# A nanobody against a helical site on a YdcH family protein

An exposed helix is a difficult surface to recognize. Its backbone hydrogen bonds are mostly satisfied internally, so a partner must work with the side chains. In the target, a YdcH family protein from an Alphaproteobacteria bacterium, the site mixed small alanines and leucine's bulkier hydrocarbon with flexible lysines, glutamates and glutamines, whose polar ends are costly to remove from water.

All structures and changes in binding described here were computed, and none was measured.

Target sequence: MSVQSLVSHRQKEEQHVQALIAKHAALSEKIELARKDLSTTDYYLNQLKKQKLVVKEKIEGIRAEGAAG

Starting nanobody: EVQLVESGGGLVQAGGSLRLSCVASGIISSNDFLAWYRQPPGNERDWVATILLGVAVYADSVKGRFTVSRDNAKNTLYLQMNSLEPEDTATYYCWDYDRDIWGQGTLVTVSS

The two are predicted to dock like this:
Amino acid sequence: MSVQSLVSHRQKEEQHVQALIAKHAALSEKIELARKDLSTTDYYLNQLKKQKLVVKEKIEGIRAEGAAG
Amino acid sequence: EVQLVESGGGLVQAGGSLRLSCVASGIISSNDFLAWYRQPPGNERDWVATILLGVAVYADSVKGRFTVSRDNAKNTLYLQMNSLEPEDTATYYCWDYDRDIWGQGTLVTVSS
Repeated sequence: MSVQSLVSHRQKEEQHVQALIAKHAALSEKIELARKDLSTTDYYLNQLKKQKLVVKEKIEGIRAEGAAG
Repeated sequence: EVQLVESGGGLVQAGGSLRLSCVASGIISSNDFLAWYRQPPGNERDWVATILLGVAVYADSVKGRFTVSRDNAKNTLYLQMNSLEPEDTATYYCWDYDRDIWGQGTLVTVSS
């Protein structure tokens, strides 16, 4: 694997982690807004919480792999 | 499938404003994860802002000056940039995270 290929993989991984952090923040804010909205169903709120958990697990998985490597 | 085309870039004086557009050639729902990134000359792409489900989050360097919005009827994501500084000079890209699709970029040059 060339040096350019290794640099490209690291840059793509960093962009991926940043995107997931931003998504987690947006979901957190959306959940708070949804709690205040009288039209919010429990189903919708739970779907948002599930998405937020999945994103957090992805972030943690990438960070654990990066620390080991 | 989905293609992203940025526009609205140009030359503007410091303190000025620009509105960038990102037009998608497919249907974008409010569930799509869309973002603005920028690449200053000679540097790597930096995250600017993200919108998901009508919620926008911003990098600290642009918070309070930039606003993201979207018009689902027009399949368009906007970036309103106010109080521009020379450090905002960059090529601005729209990114669909889930599809890993980038636009071609639109150049913003902020002169002092």

Residues are numbered sequentially along each chain, not by an antibody convention. Each variant was made from the best design so far, called the parent, and compared with it. The starting nanobody had no reliable placement on the target.

1. Changing F to V at position 33, V to T at position 55 and D to S at position 98 gave a poorer predicted binder. The edits touched all three binding loops, CDR1, CDR2 and CDR3, respectively. Neither parent nor variant docked convincingly, so contacts could not explain the decline.

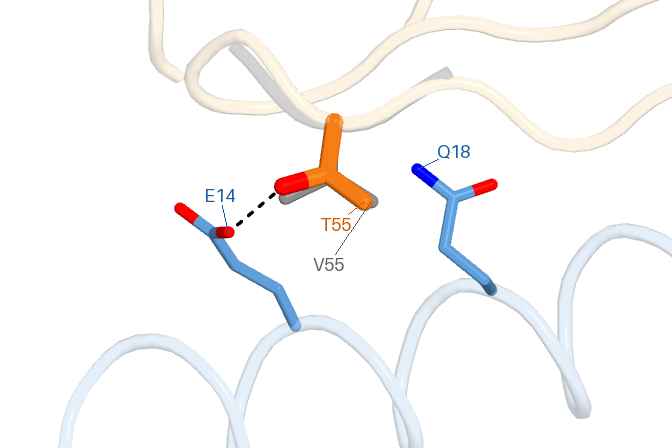
V to T at position 55 is shown with target E14 and Q18, the parent laid onto the variant's pose, with the old side chain gray, the new one orange and target residues blue. Throughout, dashed lines are the polar contacts of just the one model drawn; some don't hold up in repeat predictions, and the text doesn't count them.

2. With F to Y at position 33 and V to I at position 57, the nanobody was again a poorer predicted binder. The edits added only a hydroxyl in CDR1 and one carbon in CDR2, and the placement remained uncertain.

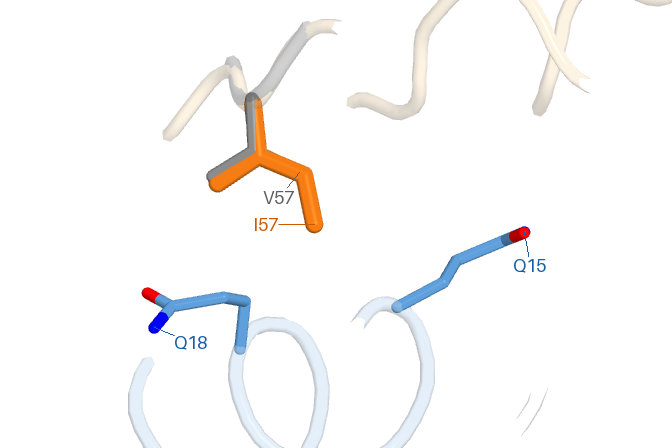
V to I at position 57 appears with target Q15 and Q18, the parent laid onto the variant's pose.

3. A single edit, L to I at position 53, produced a poorer predicted binder. It moved a branch of this CDR2 side chain closer to the backbone, but there was no dependable interface from which to infer a cause.

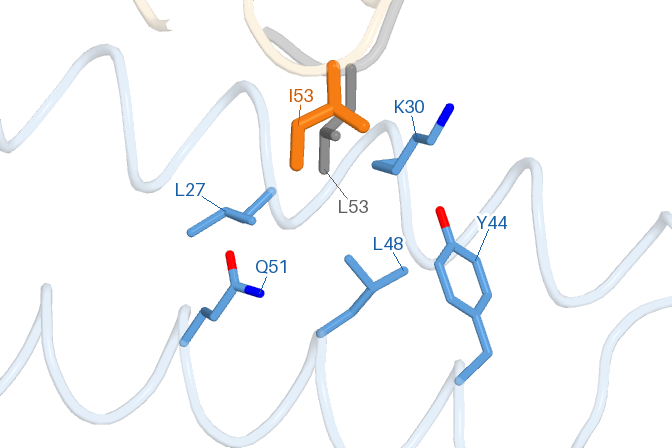
L to I at position 53 is drawn with target L27, K30, Y44, L48 and Q51.

4. The variant carrying F to P at position 33, V to T at position 55 and W to Y at position 95 was a poorer predicted binder. Its placement was also unresolved, and the starting nanobody remained the parent.

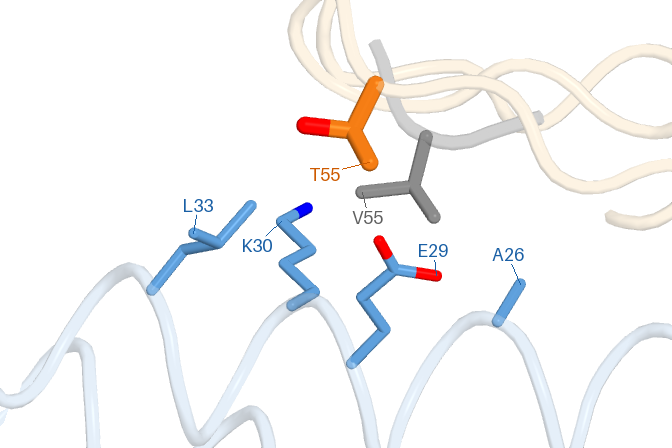
V to T at position 55 is shown with target A26, E29, K30 and L33.

5. Changing L to Y at position 52 made a far better predicted binder, which became the parent. The nanobody now had a defined pose, in which Y52 of CDR2 lay against target K23 and L27 and hydrogen bonded to target Q51. Tyrosine probably suited this spot because its flat ring could cover leucine and the hydrocarbon stem of lysine while its hydroxyl tolerated polar surroundings.

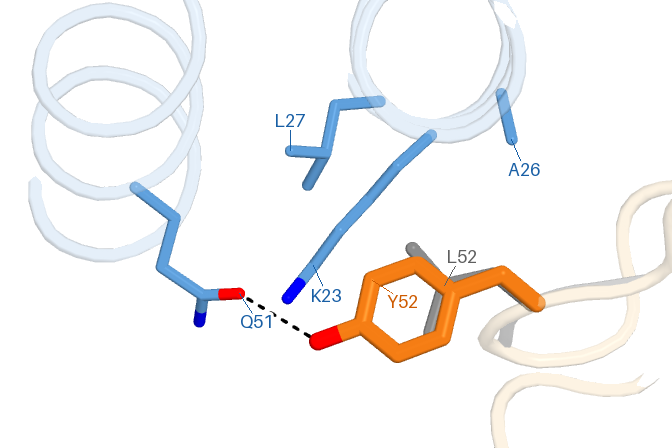
L to Y at position 52 appears with target K23, A26, L27 and Q51.

6. Together, V to S at position 55 and Y to F at position 97 yielded a far poorer predicted binder. In the parent, V55 rested on target A26, E29 and K30, while Y97 of CDR3 contacted target H16 and A19 and hydrogen bonded to the histidine. The variant had no settled pose, perhaps through the loss of nonpolar surface, of the tyrosine hydroxyl, or both.

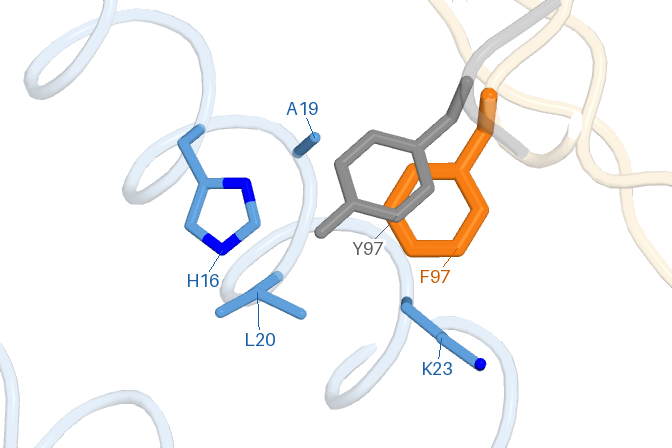
Y to F at position 97 is overlaid on the parent's pose, with target H16, A19, L20 and K23.

7. Combining T to A at position 50, Y to W at position 52 and Y to F at position 97 gave a much poorer predicted binder. Binder A50 only grazed target A22, against which threonine had packed, although binder F33 now reached it. Binder W52 and F97 still packed against the helix but lacked the hydrogen bonds to target Q51 and H16. No single loss could be blamed.

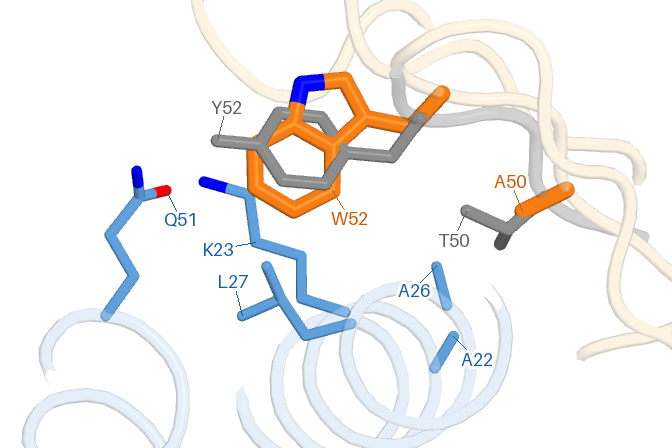
Y to W at position 52 and T to A at position 50 appear with target A22, K23, A26, L27 and Q51.

8. The edits F to A at position 33, L to I at position 53 and V to I at position 55 made a better predicted binder, and all were carried forward. Binder A33 kept contact with target K23 but gave up A19. Binder I53 added target L27 while retaining its packing and backbone hydrogen bond with K30, and I55 kept valine's partners. Elsewhere, binder Y97 gained packing and D98 a salt bridge with target K23, possibly because removing the phenyl ring made room. Binder E44 also paired with target R10. Binder Y52 lost its hydrogen bond to target Q51, suggesting that this bond was dispensable.

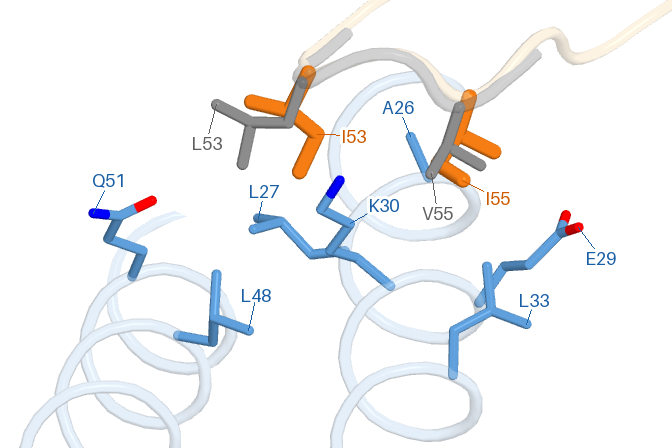
V to I at position 55 and L to I at position 53 appear with target residues including A26, L27, E29 and K30.

9. With Y to N at position 52 and I to W at position 53, the variant was a far poorer predicted binder. The parent's two residues had covered target K23, A26, L27 and K30. The variant could not be placed reliably, perhaps because asparagine supplied too little surface or tryptophan too much bulk.

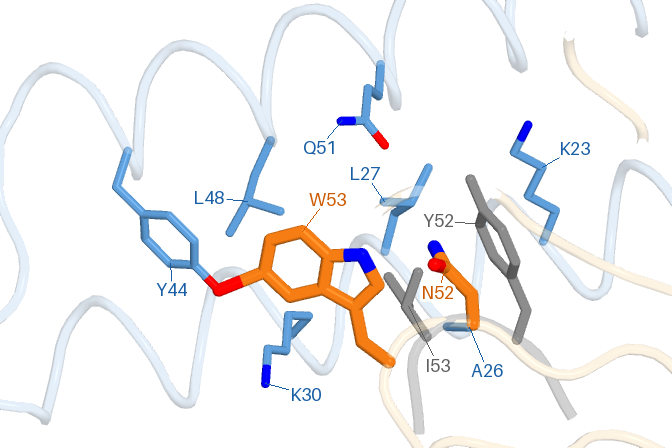
I to W at position 53 and Y to N at position 52 appear with target residues including K23, A26, L27 and K30.

10. Changing V to L at position 57 and D to E at position 98 gave a better predicted binder and a new parent. Binder L57 reached target A22 as well as A25 and A26, while E98 maintained the salt bridge to target K23. The binder's framework residue Y37 also came against target Q15. Each edit added one carbon, and this comparison could not separate their effects.

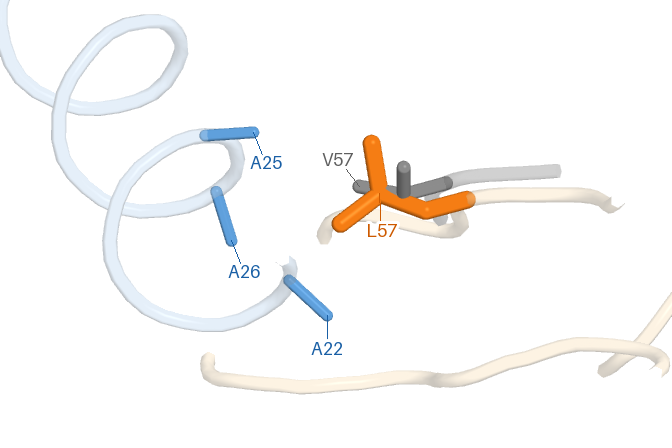
V to L at position 57 is drawn with target A22, A25 and A26.

11. A variant with A to E at position 33, I to L at position 53 and L to I at position 57 was a much poorer predicted binder. In the parent, these positions touched target K23, the L27 and K30 pair, and the alanine patch, respectively. No clear pose survived, so offering the lysine another acidic partner did not suffice in this combination.

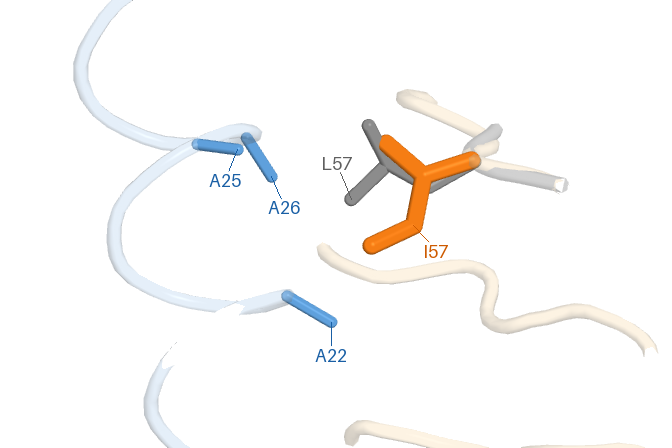
L to I at position 57 is overlaid on the parent's pose, with target A22, A25 and A26.

12. Introducing Y to Q at position 52, I to D at position 53 and Y to E at position 97 produced a far poorer predicted binder. Three side chains that had packed along the target from H16 to K30 became polar or charged, and the placement became uncertain. The nearby lysines apparently could not compensate for the lost nonpolar surface.

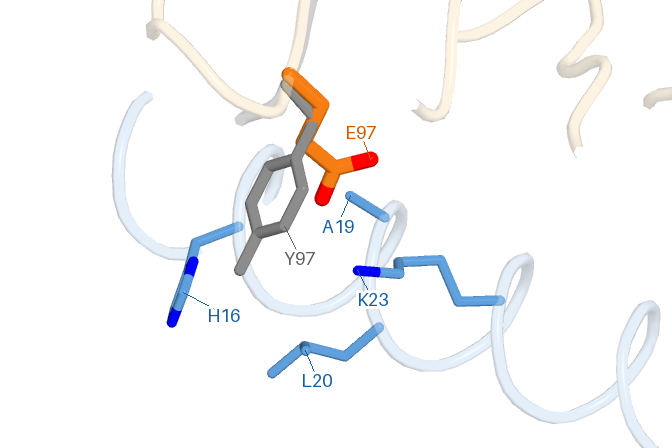
Y to E at position 97 is overlaid on the parent's pose, with target H16, A19, L20 and K23.

13. The pair T to V at position 50 and E to D at position 98 made a far poorer predicted binder. Binder V50 scarcely reached target A22, though D98 still paired with target K23. Three other contacts disappeared: binder E44 with target R10, binder W47 with target Q18, and the hydrogen bond from binder Y97 to target H16. These small edits seemed to disturb the seating of the whole nanobody.

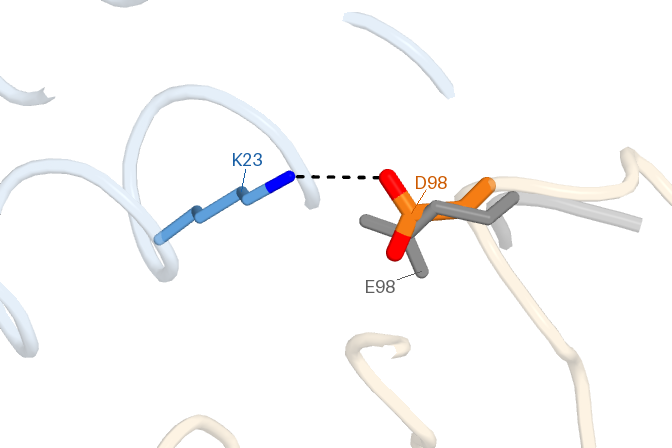
E to D at position 98 is shown with target K23.

14. Reverting L to V at position 57 left a predicted binder about as good as the parent, which was retained. Valine lost target A22 but kept A25 and A26. Leucine's extra contact therefore seemed to matter little, pointing to binder E98 as the source of the gain in variant 10.

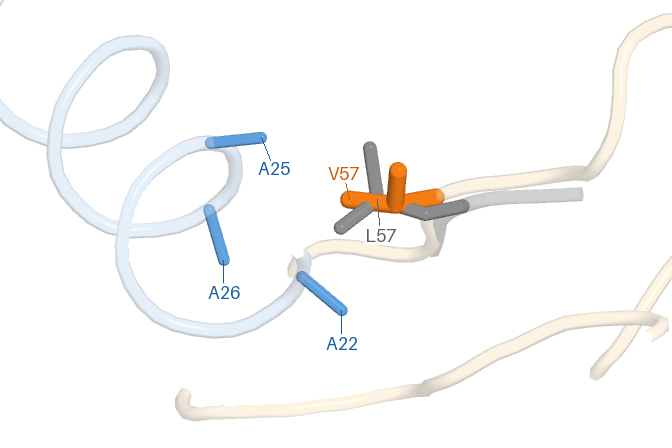
L to V at position 57 appears with target A22, A25 and A26.

15. Changing A to Q at position 33, W to T at position 95 and E to D at position 98 resulted in a much poorer predicted binder. Binder W95 had lain against target Q15 and A19, whereas T95 found no consistent partner. The nanobody adopted a different pose, in which its Q33 and D98 left target K23 and hydrogen bonded to target H24, with D98 also forming a salt bridge to target K52. These polar contacts apparently did not make up for the original fit.

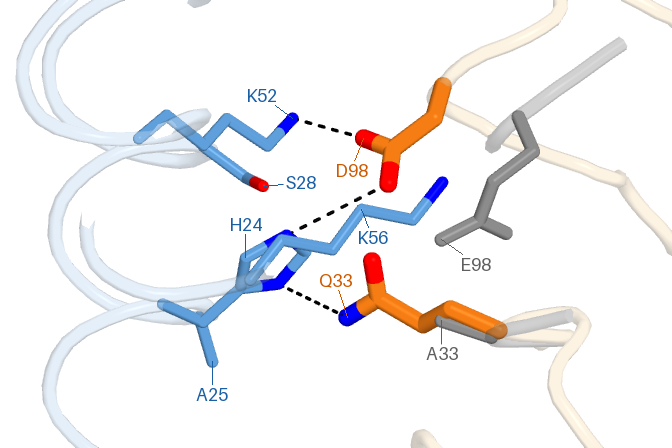
E to D at position 98 and A to Q at position 33 appear with target H24, A25, S28, K52 and K56, the parent laid onto the variant's pose.

16. On its own, E to D at position 98 gave a far poorer predicted binder. The salt bridge to target K23 persisted, and binder W95 gained contact with target H16. However, binder E44 lost target R10 and Q11, and binder Y97 lost its hydrogen bond to target H16. In this parent, glutamate's extra reach probably allowed the salt bridge to form without pulling other contacts apart.

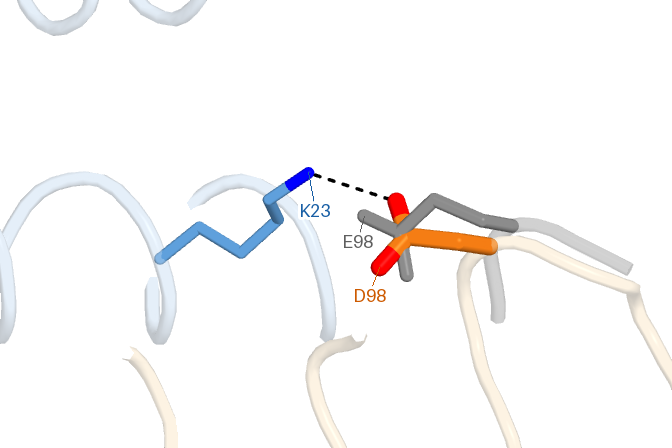
E to D at position 98 is drawn with target K23.

17. The variant with L to W at position 57 and E to Q at position 98 was a far poorer predicted binder. It had no trustworthy pose. Tryptophan may have crowded the target alanines where leucine had fitted, and glutamine, though as long as glutamate, lacked the charge for a salt bridge to target K23.

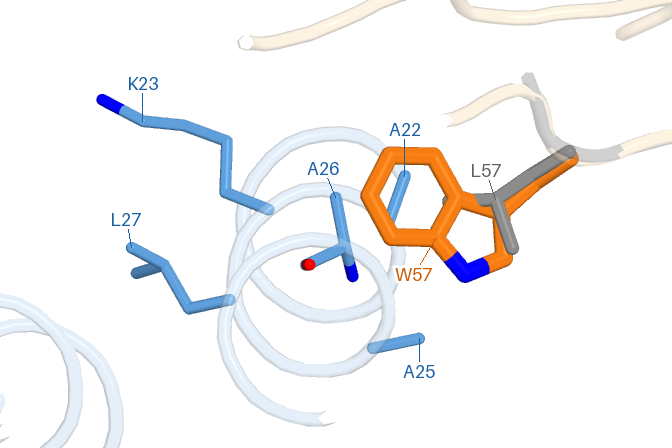
L to W at position 57 is overlaid on the parent's pose, with target A22, K23, A25, A26 and L27.

18. Changing I to P at position 53 and W to N at position 95 made a much poorer predicted binder. The parent's residues had covered target L27 and K30, and Q15 and A19, respectively, whereas the variant's placement was unresolved. Proline may have distorted CDR2, and asparagine offered little of tryptophan's broad surface.

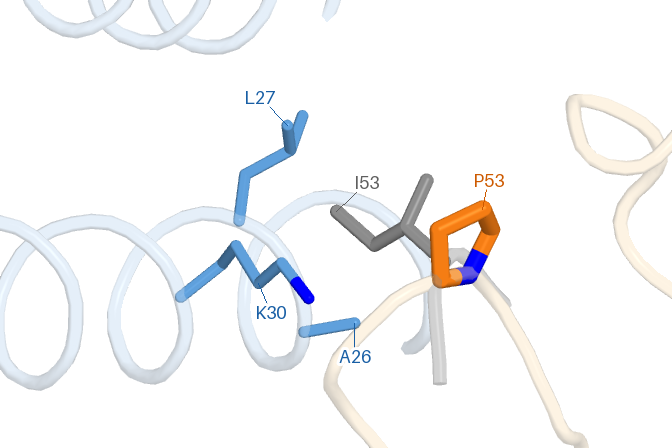
I to P at position 53 is overlaid on the parent's pose, with target A26, L27 and K30.

The best design overall was variant 10, a far better predicted binder than the starting nanobody, with a confidently modelled interface. Its new residues were A33, Y52, I53, I55, L57 and E98.

Final sequence: EVQLVESGGGLVQAGGSLRLSCVASGIISSNDALAWYRQPPGNERDWVATIYIGIALYADSVKGRFTVSRDNAKNTLYLQMNSLEPEDTATYYCWDYERDIWGQGTLVTVSS

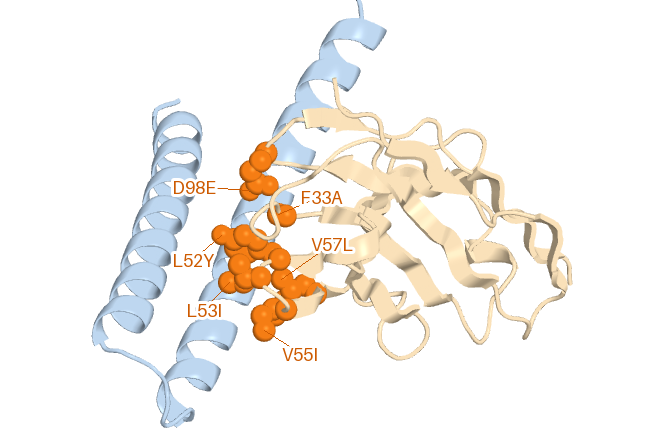
The whole final complex is shown with the target pale blue, the binder pale orange and the side chains that differ from the start as orange spheres.

For this target, the predictions favored aromatic and aliphatic side chains laid along the helix, supported by well-placed acids. The clearest evidence was for tyrosine at binder position 52, over target K23, A26 and L27, and glutamate at position 98, paired with target K23. Isoleucines at positions 53 and 55 covered the target from A26 to K30, although their benefit was seen only together with alanine at position 33. Either leucine or valine at position 57 suited the alanine patch, beside binder T50 on target A22. Toward the other end, binder W95 and Y97 covered target Q15, H16 and A19. The binder's framework took part too, with Y37 and W102 on target Q15, W47 on target Q18, and E44 paired with target R10 despite the nearby like charge of target E14.

The predictions disfavored shortening binder E98 to aspartate, even with its salt bridge intact. Less certainly, because those edits came in groups, they argued against replacing T50, removing the hydroxyl of Y97, putting tryptophan at positions 52, 53 or 57, and exchanging the packing residues at positions 52, 53, 55, 95 and 97 for small polar or charged ones.